Engineer: How does a nanobody grip a small nonpolar patch with glutamates on either side? That is the problem posed by this largely helical site on EthD, the ethyl tert-butyl ether degradation protein. Residues are numbered sequentially along each chain.

The target: MFIRCAFFQGNVKPGMEDAFNRYIRDNLVPLWTRFPGAQEVRVLRQVESDVADPHFGMVLSVRYPSREAIEIALASEVRMKSKEVSKDMIAMFDGTVFHTVFSADEYALPTD

The starting nanobody: EVQLVESGGGLVQAGGSLRLSCVASGIIIRGRLMAWYRQPPGNERDWVATILNSVTLYADSVKGRFTVSRDNAKNTLYLQMNSLEPEDTATYYCWDKKADIWGQGTLVTVSS

Computed backbone of the complex, before any changes:
């Protein structure tokens, strides 16, 4: 399986944390959860780190069954709409955004 | 000139079936990322199905009822629509990602 992450390296602008989180919940999550082939959408917030840098104000994590499914999702109208809608979210953020695709192996926990 | 031409739309009773065709000219459709979208009367365009190589993905509202396929020898994309419901009433469009072109659409009307 494959996981595509958007890493928001930096911080939400001071005083904008509540607006940032509301905007994501109300305007972006409804779009991200409709990406073709998406199997799981997680919006992660950093609560602690053992290093000062890098700091991630947010990580968007989306799981897909294949690399083709990622390509299909990235070509979708809903993804293009989410890029446009994201501009207002990014305006509340001081930092950079980059994307990484992981291949992932999943292991069952022992049942006995 | 790259052209996509949809056909096969019409009036059908609920529970019926239709097969839509999208004939391409000016491109060879083998392996390309192509999709079906639909626009219900008075509503925004909705994603229906996408094909890339042999991978197919479907909107939740049509899973198990619709099948996208292509015939490379005829340079044609198909949408087989089974168990049609009145909510499937829309103009159906074929789209090619690389050329970024749409067909003219074919109207499907599902009566109760």
């Amino acid at each position: 399986m494959f996981i595509r992450c958007a890493f928001f390296q930096g911080n939400v602008k001071p005083g904008m944390e509540d607006a940032f989180n509301r905007y994501i919940r109300d305007n972006l999550v409804p779009l991200w959860t409709r990406f073709p082939g998406a199997q799981e959408v997680r919006v992660l917030r950093q609560v602690e780190s053992d290093v000062a840098d890098p700091h991630f104000g947010m990580v968007l994590s989306v799981r897909y069954p294949s690399r083709e499914a990622i390509e299909i999702a990235l070509a979708s109208e809903v993804r293009m709409k989410s890029k446009e809608v994201s501009k207002d979210m990014i305006a509340m953020f001081d930092g950079t955004v980059f994307h990484t695709v992981f291949s992932a192996d999943e292991y069952a926990l022992p049942t006995d | 000139e790259v052209q996509l031409v949809e056909s096969g739309g019409g009036l059908v009773q609920a529970g019926g079936s239709l097969r839509l065709s999208c004939v391409a000219s000016g491109i060879i459709i083998r392996g390309r990322l192509m999709a079906w979208y639909r626009q219900p009367p008075g509503n925004e365009r909705d994603w229906v199905a996408t094909i890339l190589n042999s991978v197919t993905l479907y909107a939740d509202s049509v899973k198990g009822r619709f099948t996208v396929s292509r015939d490379n020898a005829k340079n044609t994309l198909y949408l087989q629509m089974n168990s049609l419901e009145p909510e499937d009433t829309a103009t159906y469009y074929c789209w090619d990602k690389k050329a970024d072109i749409w067909g003219q659409g074919t109207l499907v009307t599902v009566s109760s």

Analyst: Every structure here is computed, and every binding outcome is judged from those models rather than measured. At the start, the binder's Leu33, Thr50, Leu52 and Leu57 surround target Ile72, while its framework Arg45 forms a salt bridge with target Glu77.

Engineer: The opening round puts histidine in place of Leu52 and phenylalanine in place of Val55, in the binder's CDR2. Both old residues touch target Glu68, and the leucine also reaches Glu71 and Ile72. What is the expected outcome?

Analyst: Probably diminished binding. No reliable pose emerges. Added polarity or bulk could be responsible, but the swaps cannot be separated.

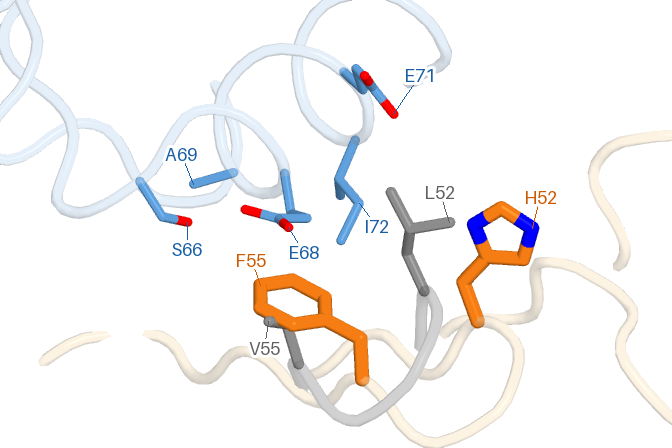
Histidine in place of Leu52 and phenylalanine in place of Val55 near target Glu68, Glu71 and Ile72, with old side chains gray, new ones orange and target residues blue. In every panel, a dashed line is a polar contact in that particular model; the text follows the consensus of the predictions, so the two can differ.

Engineer: Does leucine in place of Val55, on its own, build on or undermine the fit against target Glu68?

Analyst: It is predicted to undermine it. The binder's placement becomes uncertain, perhaps because leucine reaches farther than the space allows.

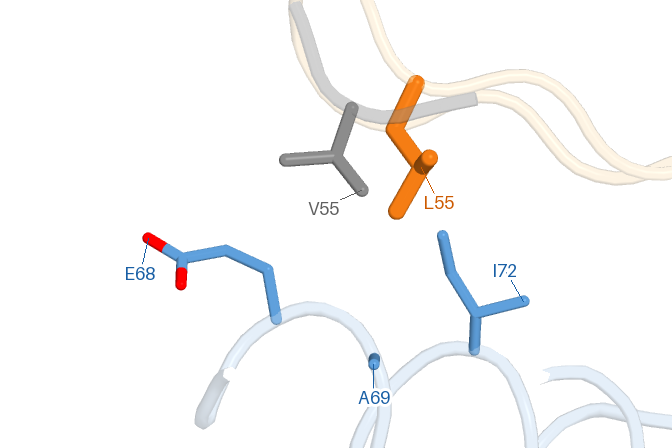
Leucine in place of Val55, beside target Glu68, Ala69 and Ile72.

Engineer: In CDR1, Leu33 rests on target Ile72 and Ala75. With aspartate in its place, is binding tightened or loosened?

Analyst: Loosened, by the look of the prediction, with no dependable pose. Burying a carboxylate against nonpolar side chains likely costs it water without supplying a partner.

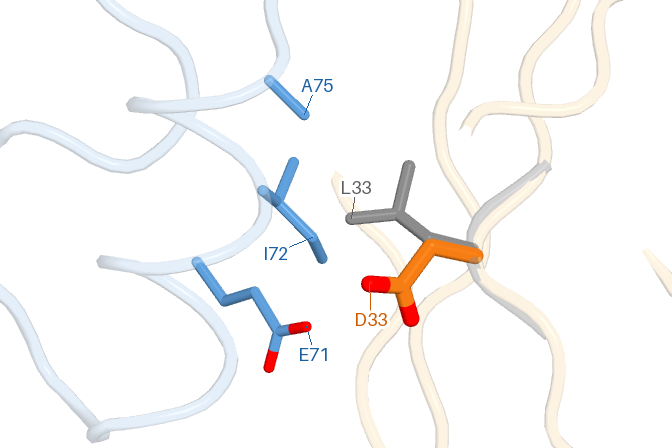
Aspartate in place of Leu33, overlaid on the earlier pose near target Glu71, Ile72 and Ala75.

Engineer: What should we expect from aspartate in place of Ser54, a CDR2 residue with no consistent target contact?

Analyst: Improved binding is predicted, so this becomes the current lead. The aspartate makes no lasting contact either, leaving the gain unexplained.

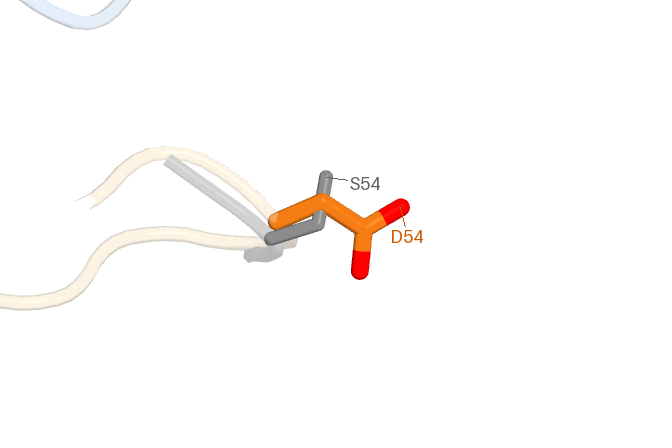
Aspartate in place of Ser54, with no target residue near enough to show.

Engineer: Now take threonine in place of Ile28 in CDR1, with glycine in place of Leu57 in CDR2. The isoleucine has no regular partner, while the leucine touches target Pro36, Gly37, Ala69 and Ile72. Does the pair help or undermine the current lead?

Analyst: It undermines predicted binding severely, and the pose is unresolved. Glycine removes a side chain spanning a target loop and helix, a plausible cause, though this round does not isolate it.

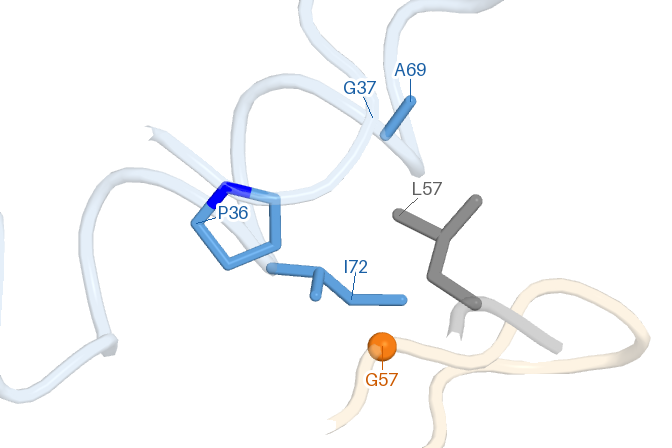
Glycine in place of Leu57, facing target Pro36, Gly37, Ala69 and Ile72.

Engineer: With the binder's Asp54 retained, does leucine in place of Val55, against target Glu68, tighten or loosen binding?

Analyst: It loosens it greatly in the model. No clear docking remains, and the longer side chain may again be hard to accommodate.

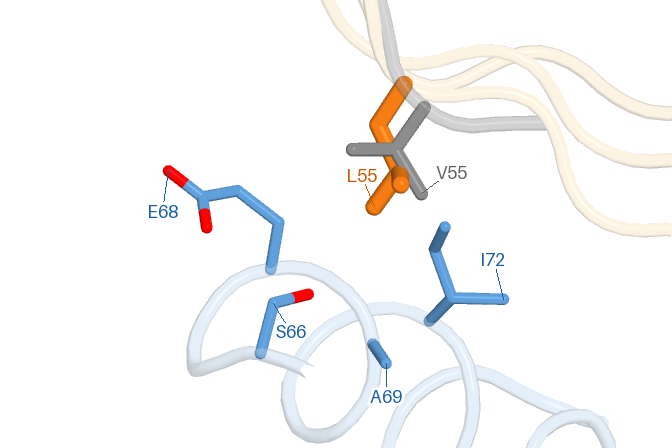
Leucine in place of Val55, near target Ser66, Glu68, Ala69 and Ile72.

Engineer: In CDR3, Lys97 leans on target Ala75. What is the forecast for valine in its place?

Analyst: Much weaker predicted binding, without a trustworthy pose. Lysine has a long hydrocarbon stem, and valine may be too short to replace that packing.

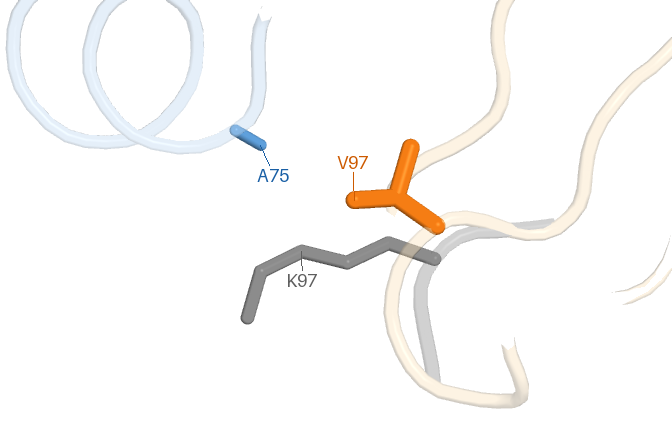
Valine in place of Lys97, overlaid on the earlier pose beside target Ala75.

Engineer: Next come isoleucine in place of Leu33 and phenylalanine in place of Val55. In the current lead, the leucine touches target Glu71, Ile72 and Ala75, and the valine touches Glu68. Is that fit reinforced or undermined?

Analyst: Badly undermined, according to the prediction, and the new contacts are uncertain. Isoleucine branches closer to the backbone and phenylalanine adds bulk, so either could disturb packing.

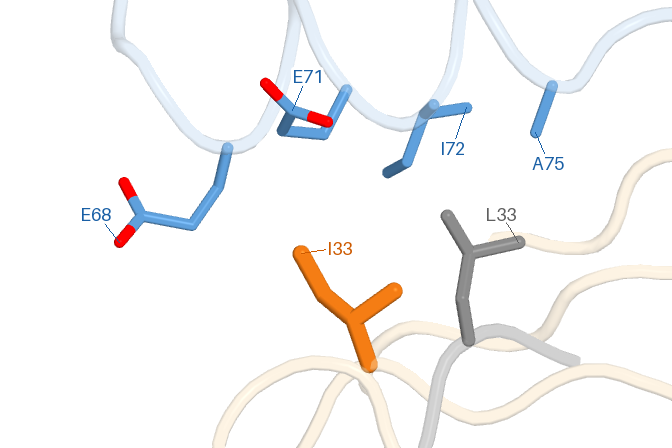
Isoleucine in place of Leu33, near target Glu68, Glu71, Ile72 and Ala75.

Engineer: With isoleucine in place of Val55, next to target Glu68, is the hold tighter or looser?

Analyst: Far looser, as modelled, with no settled pose. Isoleucine keeps valine's branching and adds just one carbon, which suggests a strict size limit.

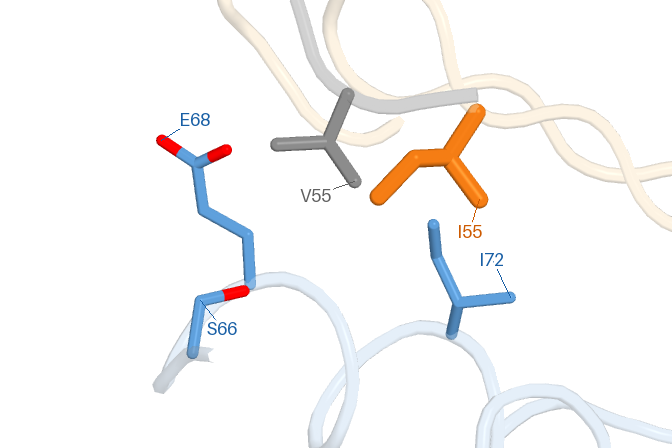
Isoleucine in place of Val55, beside target Ser66, Glu68 and Ile72.

Engineer: Thr50, at the start of CDR2, sits against target Ile72. What is expected with proline in its place?

Analyst: Probably improved binding, and Pro50 joins Asp54 in the current lead. Proline still touches target Ile72. In the binder's framework, Asp46 gains a salt bridge to target Arg34, Trp47 hydrogen-bonds to that arginine's backbone, and Trp102 meets target Glu77. Binder Leu33 loses target Ala75. Proline's rigid ring may shift how the whole nanobody sits.

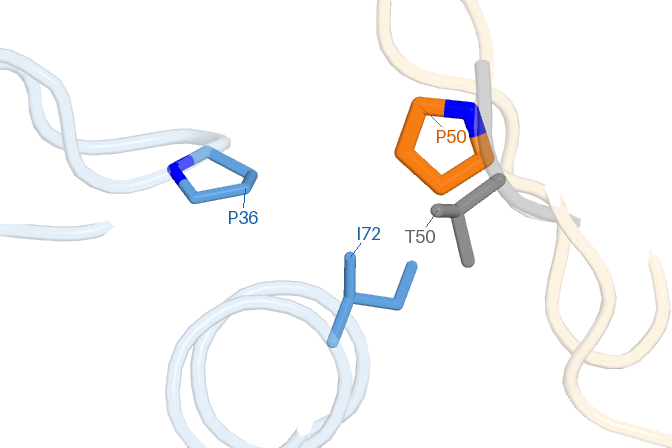
Proline in place of Thr50, near target Pro36 and Ile72.

Engineer: Consider threonine in place of both Ile28, which lacks a stable contact, and Leu57, which spans target Pro36, Gly37, Ala69 and Ile72. Does that advance or undermine the current lead?

Analyst: It sharply undermines computed binding, leaving no credible pose. A small polar residue may cover too little of the leucine's patch, although either swap could contribute.

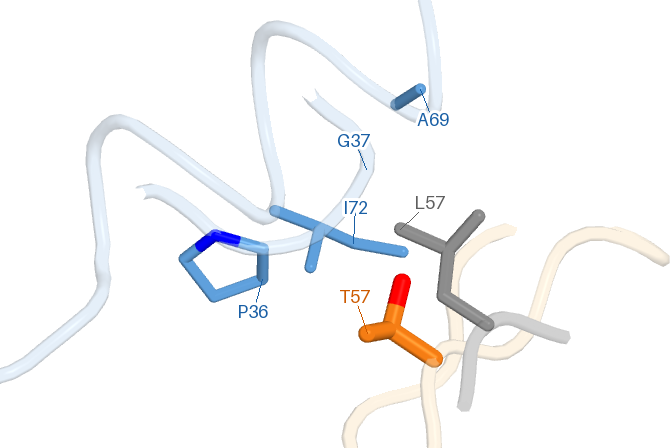
Threonine in place of Leu57, facing target Pro36, Gly37, Ala69 and Ile72.

Engineer: Now that the binder carries Pro50, does leucine in place of Val55, by target Glu68, tighten or loosen things?

Analyst: Predicted binding is much looser, and the placement is unclear. Proline apparently creates no extra room here.

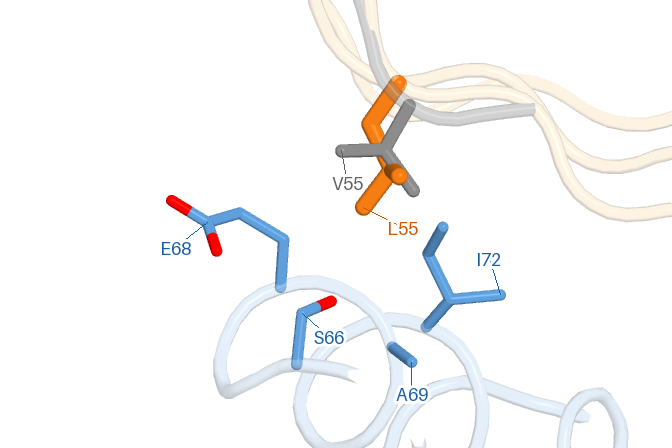
Leucine in place of Val55, with target Ser66, Glu68, Ala69 and Ile72.

Engineer: Ile51 in CDR2 only grazes target Ile72. What is the likely result of threonine in its place?

Analyst: Greatly diminished binding is predicted. Threonine still grazes that residue, but binder Tyr37 and Trp47 lose their hydrogen bonds to the target backbone at Glu77 and Arg34, and binder Glu44 loses a salt bridge to target Lys81. The isoleucine may support the binding face from within.

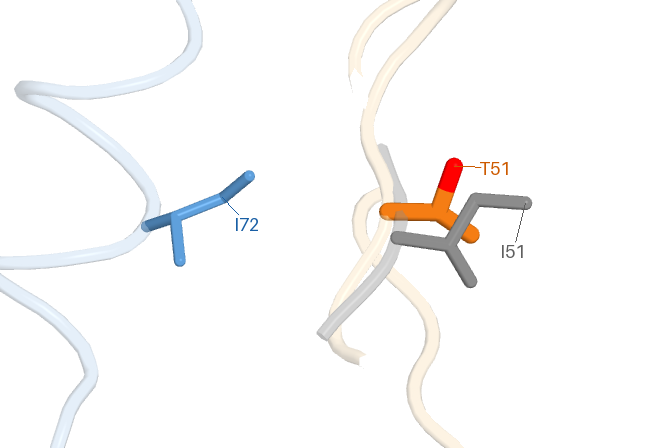
Threonine in place of Ile51, near target Ile72.

Engineer: Does isoleucine in place of Lys97, the binder residue on target Ala75, strengthen or undermine the current lead?

Analyst: It undermines it heavily in the prediction, with no convincing pose. As with valine, a branched nonpolar residue seems a poor substitute for lysine's reach, flexibility or charge.

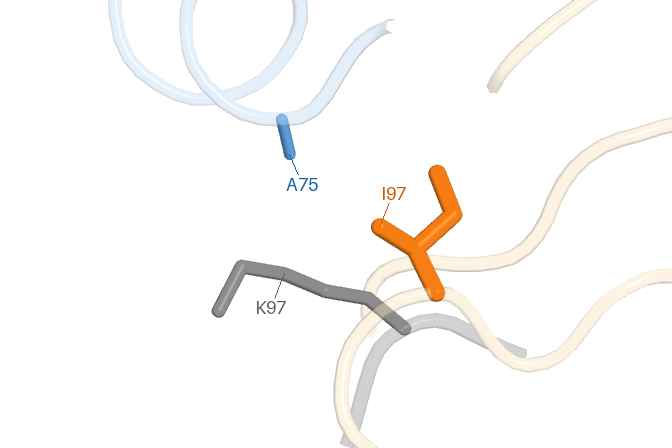
Isoleucine in place of Lys97, beside target Ala75.

Engineer: And threonine in place of Ile28 alone, where there is no persistent target contact: tighter or looser?

Analyst: Seemingly neither, as computed, so the current lead keeps isoleucine. Threonine finds no regular partner either. This points to the loss of binder Leu57 as the trouble in the earlier paired rounds.

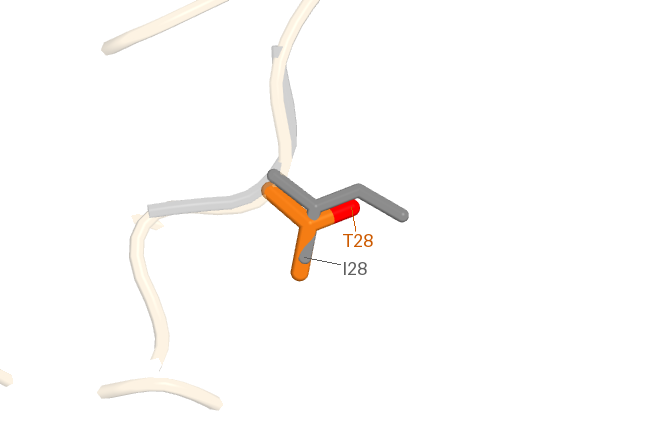
Threonine in place of Ile28, with no target residue close enough to draw.

Engineer: What is the expected effect of isoleucine in place of Pro50, which lies against target Ile72?

Analyst: Probably much diminished binding. The complex is poorly defined, but nonpolar character alone appears insufficient. Proline's compactness or backbone constraint may be what matters.

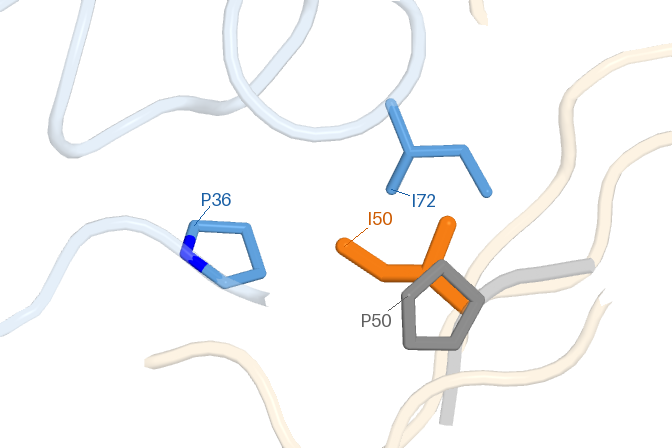
Isoleucine in place of Pro50, near target Pro36 and Ile72.

Engineer: Does glutamate in place of Pro50 improve or undermine that same fit at target Ile72?

Analyst: It is predicted to undermine it severely, and no firm pose results. Glutamate is also larger and more flexible, and would probably bring charge against a nonpolar surface.

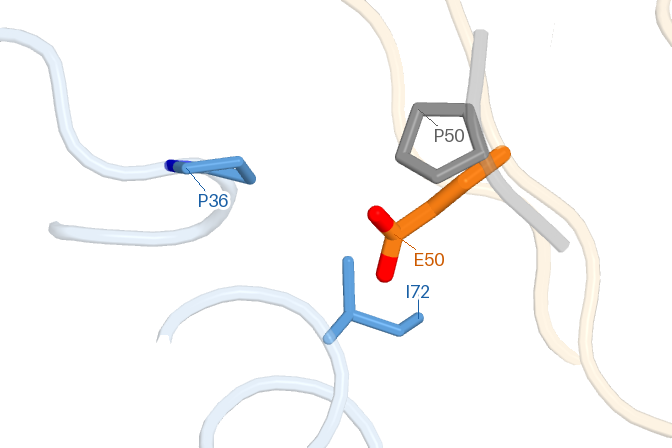
Glutamate in place of Pro50, overlaid on the earlier pose near target Pro36 and Ile72.

Engineer: Asn53 in CDR2 just brushes target Glu68. With threonine in its place, is binding tightened or loosened?

Analyst: Loosened considerably, the model suggests, with the docking in doubt. So faint a contact does not explain this. Asparagine may permit a turn that threonine resists.

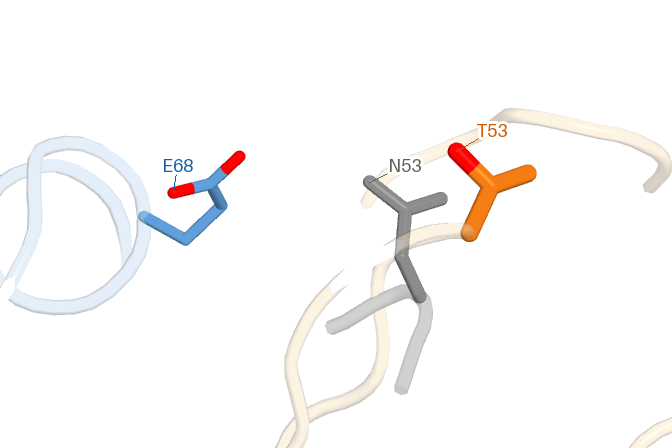
Threonine in place of Asn53, beside target Glu68.

Engineer: Take threonine in place of Val55 with phenylalanine in place of Leu57. The valine touches target Glu68, and the leucine covers target Pro36, Gly37, Ala69 and Ile72. What outcome is expected?

Analyst: Greatly improved predicted binding, so both swaps enter the current lead. Binder Thr55 hydrogen-bonds to target Glu68 and touches Ile72, and binder Asn53 gains its own hydrogen bond to that glutamate. The phenylalanine keeps target Gly37, Ala69 and Ile72, trading Pro36 for Pro65. Threonine offers a hydroxyl at roughly valine's size, while the ring may fill the neighboring patch better. Neither swap can be credited alone.

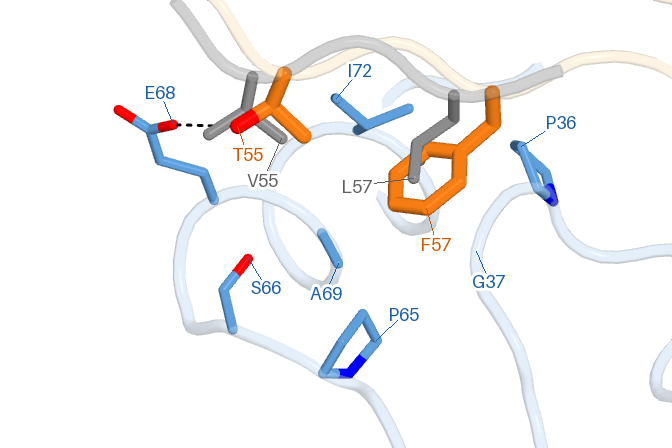
Phenylalanine in place of Leu57 and threonine in place of Val55, near target Gly37, Pro65, Glu68, Ala69 and Ile72.

Engineer: Which design comes out best overall?

Analyst: The one carrying Pro50, Asp54, Thr55 and Phe57. It is predicted to bind far better than the start, with a confidently modelled interface.

Its sequence: EVQLVESGGGLVQAGGSLRLSCVASGIIIRGRLMAWYRQPPGNERDWVAPILNDTTFYADSVKGRFTVSRDNAKNTLYLQMNSLEPEDTATYYCWDKKADIWGQGTLVTVSS

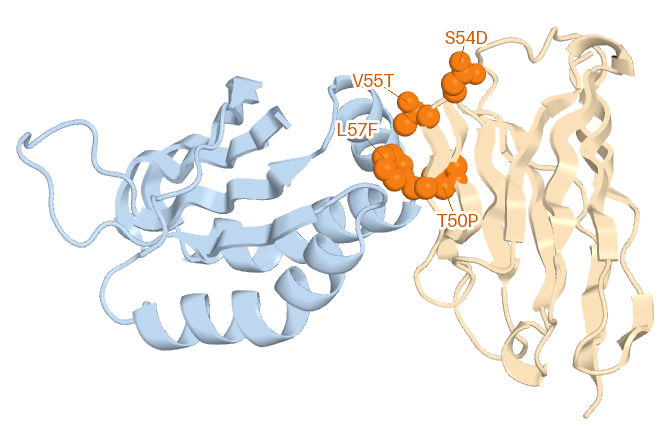
The final complex, with the target pale blue, the binder pale orange and side chains that differ from the start as orange spheres.

Engineer: So what does this target want from a binder?

Analyst: The predictions favor nonpolar cover around target Ile72, supplied by the binder's Leu33, Leu52, compact Pro50 and large Phe57. Beside that patch, target Glu68 suits small hydrogen-bond donors, here Asn53 and Thr55. In CDR3, Trp95 and the long Lys97 rest on target Ala75.

The framework supplies complementary charges, pairing its Glu44, Arg45 and Asp46 with target Lys81, Glu77 and Arg34, respectively, while its Tyr37 and Trp47 hydrogen-bond to the target backbone.

On the binder, the models argue against acidic residues at positions 33 and 50, anything larger than valine at 55, small residues at 57, and branched nonpolar ones at 97. They also favor keeping Ile51 and Asp54, so a residue with little direct contact should not be assumed free to change.